# Nanobody against an aspartyl protease: notes on an interface, residue by residue

The target is an aspartyl protease. The structures and binding effects in these notes are all computed, and nothing here has been measured. Residues are numbered sequentially along each chain as shown.

Target sequence: MGLLYIQGTVTGPTGEQDTLQFLLDTGVIYTVLPLETWRKIRLKPQRSICCRLSDGTVLARKVAECHIRVTQGNRSTPVVLGEQNDEALLGMVTLEELGMVMNILTRRIQPLRMIIA

Starting nanobody: QVQLQESGGGLVQAGGSLRLSCAASGSISNIPVMGWYRQAPGKQRELVAAILRSGLANYANSVKGRFTISRDNAANTVYLQMNSLKPEDTAVYYCNVLVRRGPGTFDFYWGQGTQVTVSS

Predicted structure:
């Protein structure tokens, strides 16, 4: 399975935006924003949660909410505030909120056509 | 305010099975994520498995094929079926939920933990 990227625009609480290429990563629960991105859009930490890094290390990480827009839709979503060298990752919660589901049988990303209650 | 009640931990021999449960109660409107973390003595807390309202699940590599997470959305309850247990699975297991109440309003809640001990 190759790497899947999607372009997304994030908007902070004061209106600043940044447009990124997100790696779709079902190995993470929450979307991760790079340090430069969440600083540019002026996010402030709201909560903390334990996260697993790509090398298996577990750290407490800060979480905030921001708005994200992709071709398939837009939502406010919780994001992990990335540290130095963290990549932009689009995680499972954001994918579900946008109605995007990786169908294991088709091995492609597709928006759902059903309403999630 | 949300309360989490865990149950199902205990002592088991290697190769055995346990089933953990965690019920959420209180002021609950939306729980997008429910999951299990664990912490062994002297180690950091790590994700074991998480499950979304849709049933989409995520597992740590060390437990894939042995553990199964499930949830009952009507009962706000998450389960972890743990099979083929190993001494390395010995840890305190914590239930964790994300509760969302609206834009900018979300919190993580943790259970008090339940001890799982796997003897060799």
């Amino acid at each position: 399975m190759g790497l899947l990227y999607i372009q997304g625009t994030v908007t902070g609480p004061t209106g600043e935006q940044d447009t990124l290429q997100f790696l779709l990563d079902t190995g993470v629960i929450y979307t991760v924003l790079p340090l430069e991105t969440w600083r540019k859009i002026r996010l402030k930490p709201q909560r903390s949660i334990c996260c697993r890094l790509s090398d298996g290390t577990v750290l407490a990480r800060k979480v905030a909410e921001c708005h994200i827009r992709v071709t398939q839709g837009n939502r406010s979503t919780p994001v992990v505030l990335g540290e130095q060298n963290d990549e932009a990752l689009l995680g499972m919660v954001t994918l579900e909120e946008l109605g995007m589901v990786m169908n294991i049988l088709t091995r492609r990303i597709q928006p759902l056509r059903m309403i999630i209650a | 305010q949300v309360q989490l009640q865990e149950s199902g931990g205990g002592l088991v021999q290697a190769g055995g099975s346990l089933r953990l449960s965690c019920a959420a109660s209180g002021s609950i409107s939306n729980i997008p994520v429910m999951g299990w973390y664990r912490q062994a003595p002297g180690k950091q807390r790590e994700l074991v498995a998480a499950i979304l309202r849709s049933g989409l699940a995520n597992y740590a590599n060390s437990v894939k094929g042995r553990f199964t997470i499930s949830r009952d959305n009507a009962a706000n309850t998450v389960y972890l079926q743990m099979n083929s247990l190993k001494p390395e699975d010995t840890a305190v297991y914590y239930c964790n939920v994300l509760v969302r109440r609206g834009p900018g309003t979300f919190d993580f809640y943790w259970g008090q933990g339940t001890q799982v001990t796997v003897s060799s």

## The CDR3 loop, with a serine in CDR2

Round 1 makes the mutation T105S in CDR3 of the starting nanobody. Relative to the starting design, T105S is predicted to make the interaction with the target stronger, so it becomes the template. The contacts do not explain why. T105 only grazes the target's E65, and S105 does the same after losing one methyl group. Elsewhere, the model loses a salt bridge between the binder's framework residue E46 and the target's R52, which would not be expected to help.

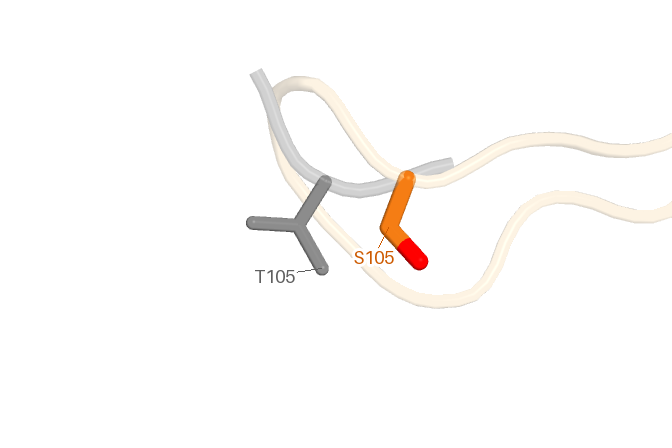
Close-up of T105S, with the old side chain in gray and the new one in orange; target residues are drawn in blue, but none is close enough to appear here. Dashes in these pictures mark polar contacts in a single prediction; only those that persist from model to model count as bonds in the text.

Round 2 pairs S54Y in CDR2 with P103I in CDR3. If the template is edited by both, it is predicted to bind the target far less strongly, and the template stays as it was. S54 hydrogen-bonds to the target's E96 through both its backbone and its side chain, while P103 has only slight contact with E65. The model cannot place the double mutant reliably, so its new contacts are unreadable. Tyrosine is much bulkier than serine and may not fit beside E96, but the two mutations came together and neither can be blamed alone.

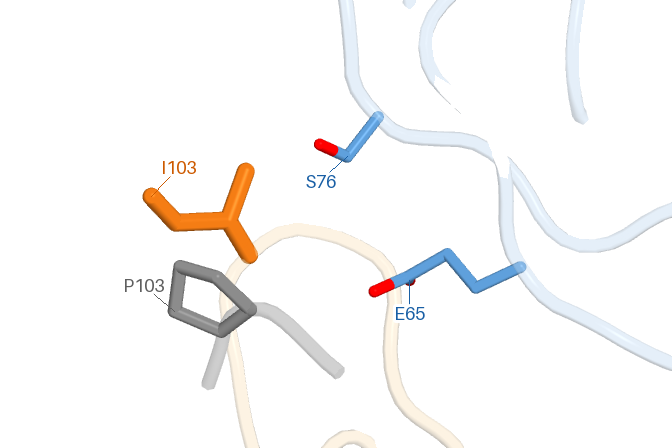
Close-up of P103I, laid onto the earlier design's pose, with target residues E65 and S76.

Round 3 makes R100D in CDR3. Where this mutation is made, the binder's predicted affinity slips, and the template is kept. R100 forms salt bridges with two acidic target residues, E65 and E97. D100 has no steady contact with the target, probably because a negative charge is repelled where a positive one was held. The neighboring F106 also shifts: it loses its contacts with the target's Q46 and R47, including a backbone hydrogen bond to R47, and touches P78 instead.

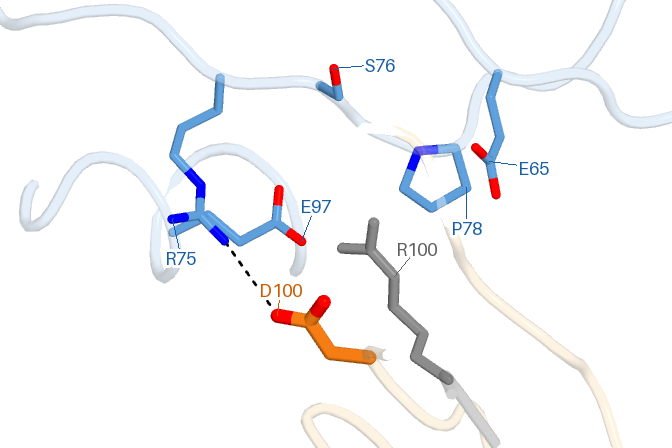
Close-up of R100D, with target residues E65, R75, S76, P78 and E97.

## V33 in CDR1 and G104 in CDR3

Round 4 makes V33I in CDR1. With V33I introduced, the predicted affinity of the binder for the target falls sharply, and the template does not change. V33 sits against the target's I29 and Y30, a small hydrophobic side chain on a hydrophobic patch. Isoleucine has the same character and is just one carbon larger, yet the model finds no dependable placement for it. A likely reading is that the space here is already full.

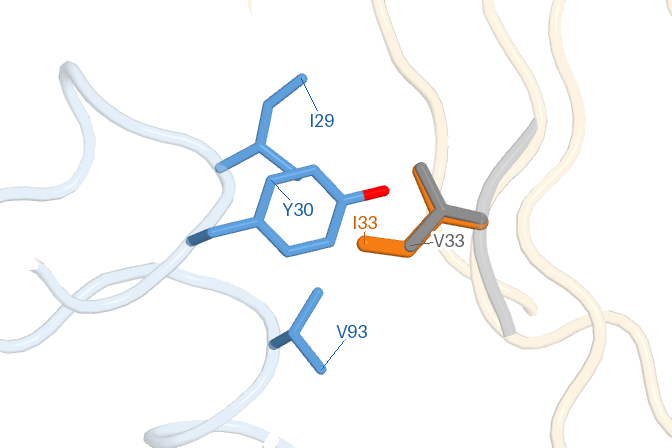
Close-up of V33I, laid onto the earlier design's pose, with target residues I29, Y30 and V93.

Round 5 makes G104L in CDR3. In comparison to the template, the binder carrying G104L shows a large predicted loss of affinity for the target, and the mutation is dropped. G104 has no side chain, and its contribution is a backbone hydrogen bond to the target's E65. With leucine there, the complex no longer settles into a pose that can be trusted. The added bulk probably has no room so close to the target.

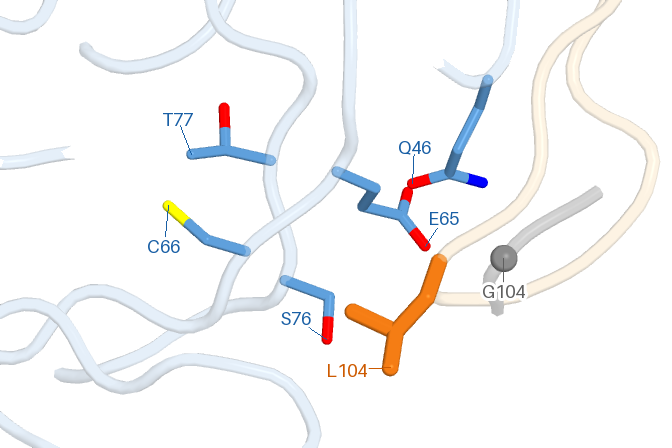
Close-up of G104L, laid onto the earlier design's pose, with target residues Q46, E65, C66, S76 and T77.

Round 6 tries G104I at the same position. Relative to the template, G104I is also predicted to make the interaction with the target much weaker, and the template stands. The backbone hydrogen bond to E65 is again at stake, and again the modelled pose is too uncertain to show what replaces it. Isoleucine carries its bulk closer to the backbone than leucine does, so a differently shaped hydrophobic side chain seems no easier to fit.

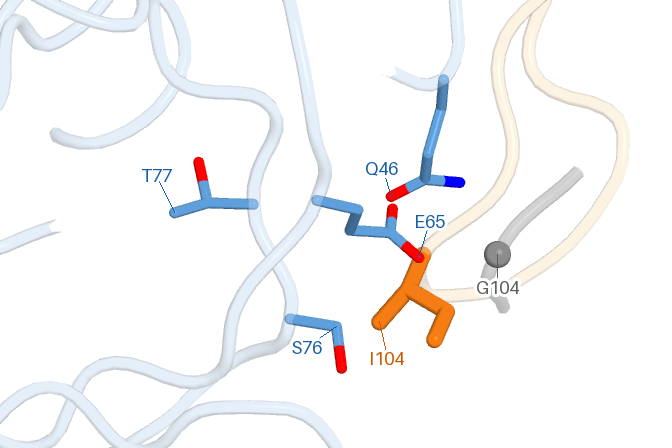
Close-up of G104I, laid onto the earlier design's pose, with target residues Q46, E65, S76 and T77.

## S54, F106 and G104

Round 7 returns to CDR2 with S54G alone. If the template is edited by S54G, it is predicted to bind the target far less strongly, so S54 stays. Glycine removes the hydroxyl group, and with it the side chain's hydrogen bond to the target's E96. The backbone could in principle still reach E96, but no reliable pose shows whether it does. The loss of that polar partner for an acidic residue is the simplest explanation.

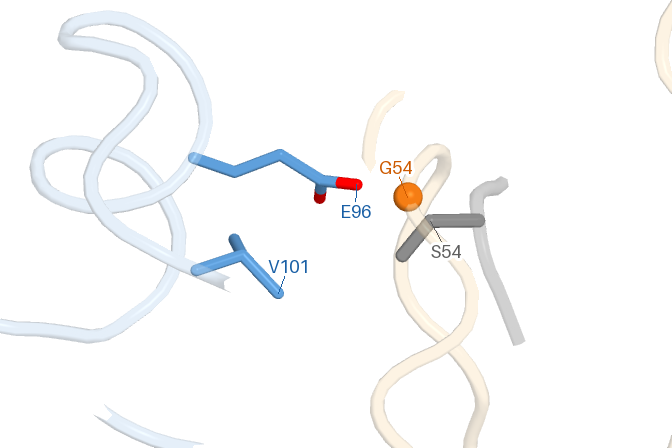
Close-up of S54G, with target residues E96 and V101.

Round 8 makes F106M in CDR3. Where F106M is made, the binder's predicted affinity slips, and the template keeps its phenylalanine. F106 lies across the target's Q46, R47, V63, A64 and E65, and its backbone hydrogen-bonds to R47. Methionine is also hydrophobic, but it is slim and flexible where phenylalanine is broad and rigid. It probably covers this surface less well, though the variant's own contacts cannot be read with confidence.

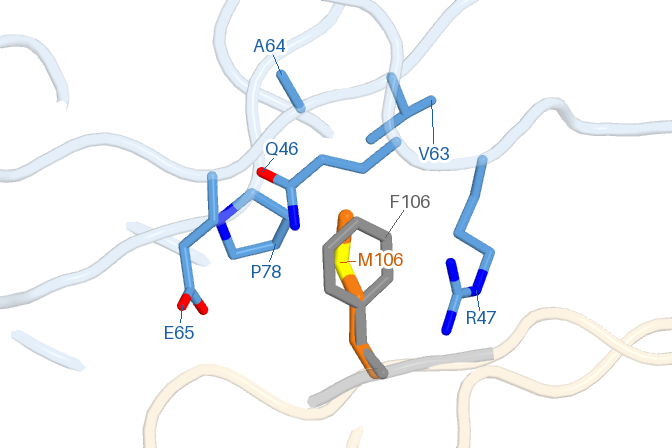
Close-up of F106M, laid onto the earlier design's pose, with target residues Q46, R47, V63, A64, E65 and P78.

Round 9 makes G104N. With G104N introduced, the predicted affinity of the binder for the target falls steeply, and the template is unchanged. Asparagine is polar, unlike the leucine and isoleucine tried before it, and could in principle form hydrogen bonds of its own. The model still cannot settle on a pose. Since polar and hydrophobic replacements fare alike, the likely problem is having any sizeable side chain here at all.

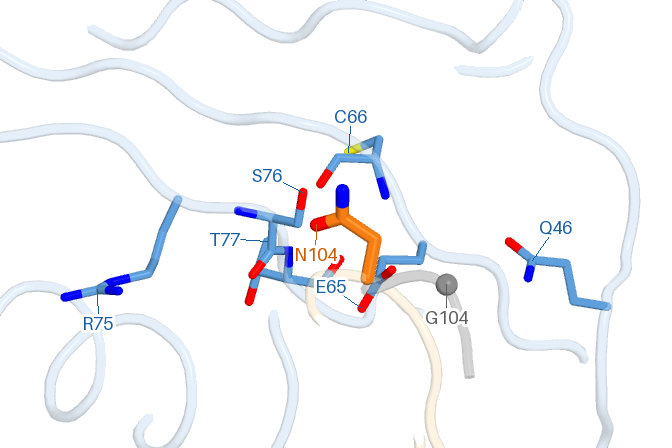
Close-up of G104N, laid onto the earlier design's pose, with target residues Q46, E65, C66, R75, S76 and T77.

## Position 56 in CDR2

Round 10 makes L56I. In comparison to the template, the binder carrying L56I shows essentially no predicted change in affinity for the target, and the template is kept. L56 rests on the target's M92, V101 and L105, and I56 keeps only V101. Elsewhere, D107 gains packing against the target's R47. That may offset the lost contacts, or those contacts may matter little.

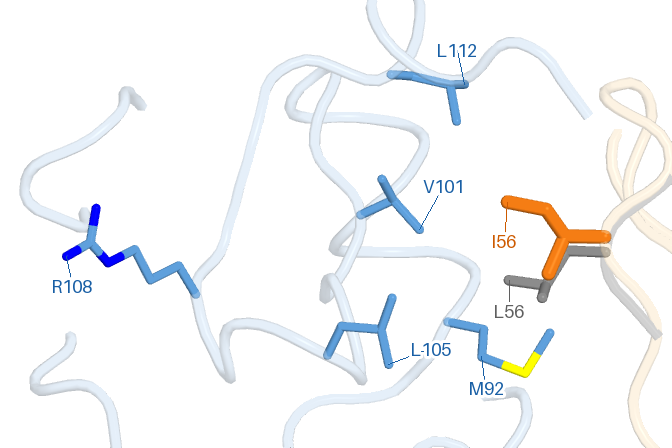
Close-up of L56I, with target residues M92, V101, L105, R108 and L112.

Round 11 makes L56N at the same position. Relative to the template, L56N is predicted to make the interaction with the target stronger, and it is carried forward alongside T105S. The contacts alone would not suggest this, because N56 only brushes M92, E96 and V101 where leucine packed firmly. Together with the isoleucine result, it suggests that this position does not depend on a large hydrophobic contact. Where the gain comes from is unclear.

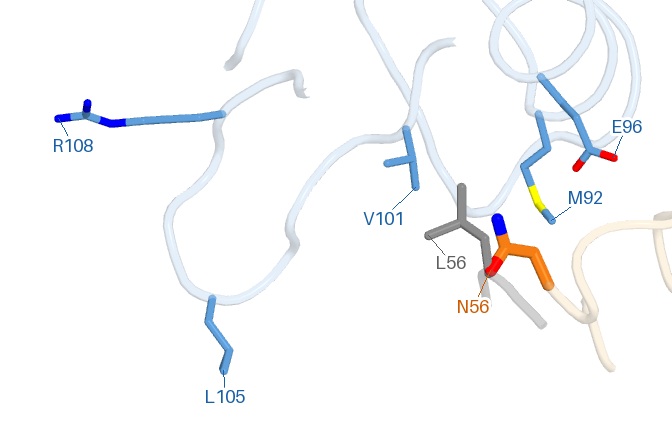
Close-up of L56N, with target residues M92, E96, V101, L105 and R108.

## F106 in CDR3 and A50 in CDR2

Round 12 makes F106S. If the template is edited by F106S, it is predicted to bind the target less strongly, and F106 remains. S106 keeps the backbone hydrogen bond to R47 and adds a hydrogen bond to E65, but the wide packing over Q46, R47, V63 and A64 is gone. G104 also loses its backbone hydrogen bond to E65, while V33 gains contact with the target's V93. One new polar contact probably cannot replace the surface an aromatic ring covers.

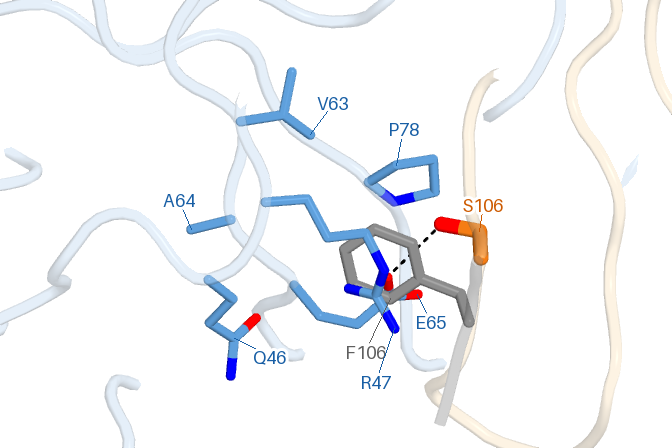
Close-up of F106S, with target residues Q46, R47, V63, A64, E65 and P78.

Round 13 makes A50F. Where A50F is made, the binder's predicted affinity climbs, and the mutation joins the template. A50 touches only the target's I29. F50 reaches G27, I29 and M92, and V33 now packs against V93. The cost is a hydrogen bond from N58's side chain to the backbone of G27. The larger hydrophobic contact probably outweighs it.

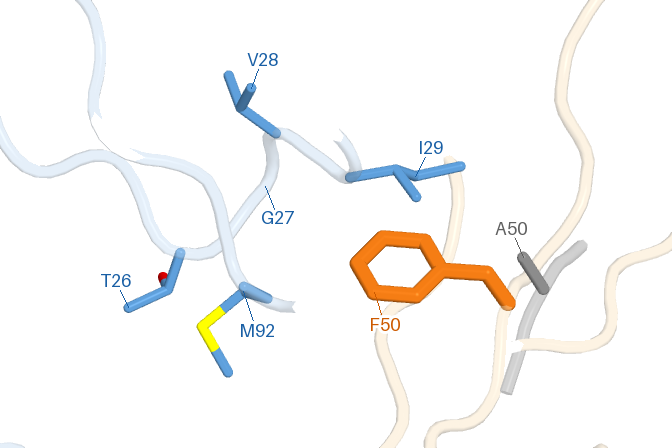
Close-up of A50F, with target residues T26, G27, V28, I29 and M92.

## CDR2 again, and the charged end of CDR3

Round 14 pairs R53K with Y59N, both in CDR2. With the two introduced, the predicted affinity of the binder for the target rises, and both are carried forward. K53 keeps the positive charge of R53 and the same backbone hydrogen bond to E96. Y59 has no steady contact with the target, and N59 just grazes M114. The clearer changes are in the framework, where Y37 now packs on the target's I116 and L47 on M114 and I115. That extra packing may account for the gain, but the contacts cannot say which mutation brings it.

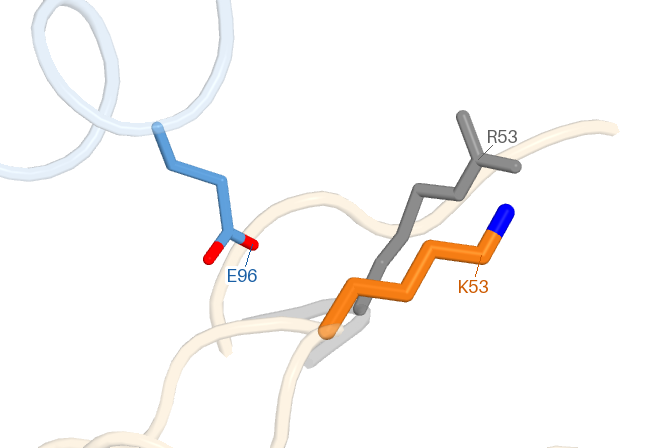
Close-up of R53K, with target residue E96.

Round 15 makes L52H. In comparison to the template, the binder carrying L52H shows a large predicted loss of affinity for the target, and L52 stays. L52 packs on M92, V93 and E96. Histidine puts a polar ring where a greasy side chain met two hydrophobic residues, which is a probable reason for the loss. No dependable pose exists to show where H52 goes.

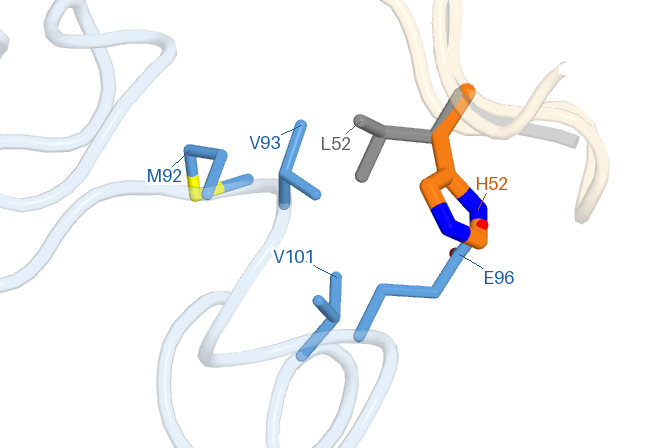
Close-up of L52H, laid onto the earlier design's pose, with target residues M92, V93, E96 and V101.

Round 16 pairs F50L with R100N. Relative to the template, the pair is predicted to make the interaction with the target much weaker, and neither mutation is kept. F50 packs on G27, I29, M92 and M114. R100 holds its salt bridges with E65 and E97 and packs on P78, despite lying near the like-charged R75. Leucine offers less surface than phenylalanine, and asparagine has no charge to offer the two glutamates. Either loss could matter, and the pair does not separate them.

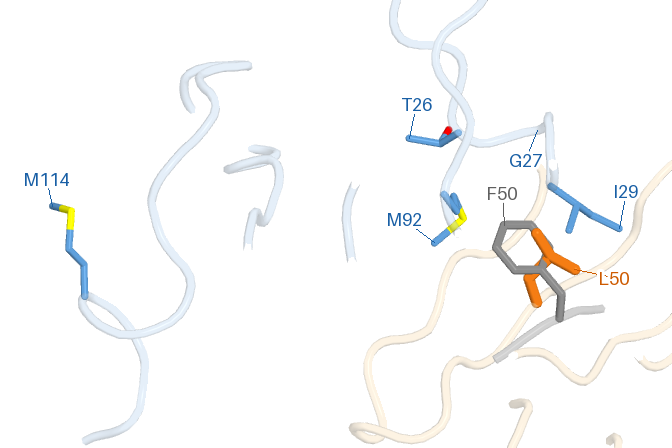
Close-up of F50L, with target residues T26, G27, I29, M92 and M114.

Round 17 makes D107Q in CDR3. If the template is edited by D107Q, it is predicted to bind the target less strongly, and D107 is retained. D107 forms a salt bridge with the target's R47, whereas Q107 is uncharged and hardly meets it. The loss of that charge pairing is the likely cause. The framework contacts of Y37 with I116 and of L47 with M114 and I115 also disappear, while F50 gains V28.

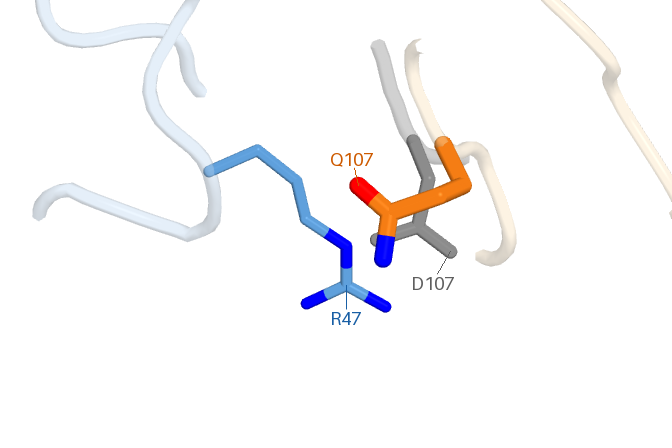
Close-up of D107Q, with target residue R47.

## The resulting design

The best design is the template from round 14, carrying A50F, R53K, L56N, Y59N and T105S. It is predicted to bind far more strongly than the starting nanobody.

Final nanobody: QVQLQESGGGLVQAGGSLRLSCAASGSISNIPVMGWYRQAPGKQRELVAFILKSGNANNANSVKGRFTISRDNAANTVYLQMNSLKPEDTAVYYCNVLVRRGPGSFDFYWGQGTQVTVSS

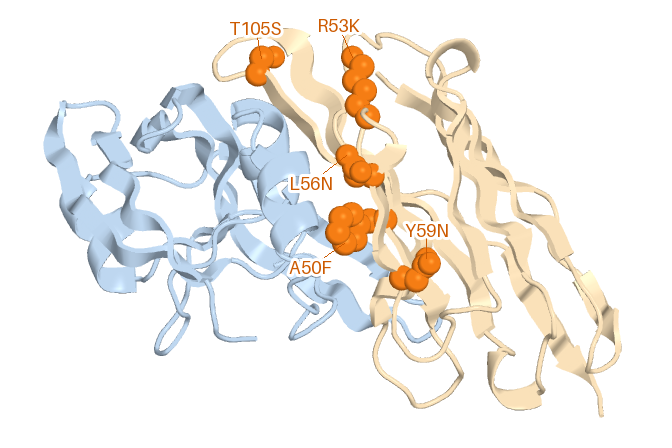
The whole final complex, with the target in pale blue, the binder in pale orange and the side chains that differ from the start as orange spheres.

## What this target wants from a binder

The predictions favor a hydrophobic center flanked by well-placed charges. Around the target's I29, M92 and V93, they favor valine at 33, leucine at 52 and a large aromatic at 50. Phenylalanine at 50 improves on alanine, while leucine there was tried only alongside R100N. Even one extra carbon at 33, or a polar ring at 52, is predicted to be costly.

In CDR3, position 106 favors a broad aromatic side chain over Q46, R47, V63 and A64; neither methionine nor serine is predicted to replace it. Position 104 should stay glycine, since leucine, isoleucine and asparagine all fare badly. Position 100 favors a positive charge facing E65 and E97, and aspartate there is predicted to weaken binding. Position 107 favors a negative charge facing R47.

In CDR2, position 54 favors serine, small and able to hydrogen-bond to E96. Glycine alone is too little, and tyrosine, tested only with P103I, remains a doubtful choice. Position 56 is more forgiving: isoleucine changes little and asparagine helps. The gains from T105S and from the R53K and Y59N pair are worth keeping, but their contacts give no firm rule to carry elsewhere.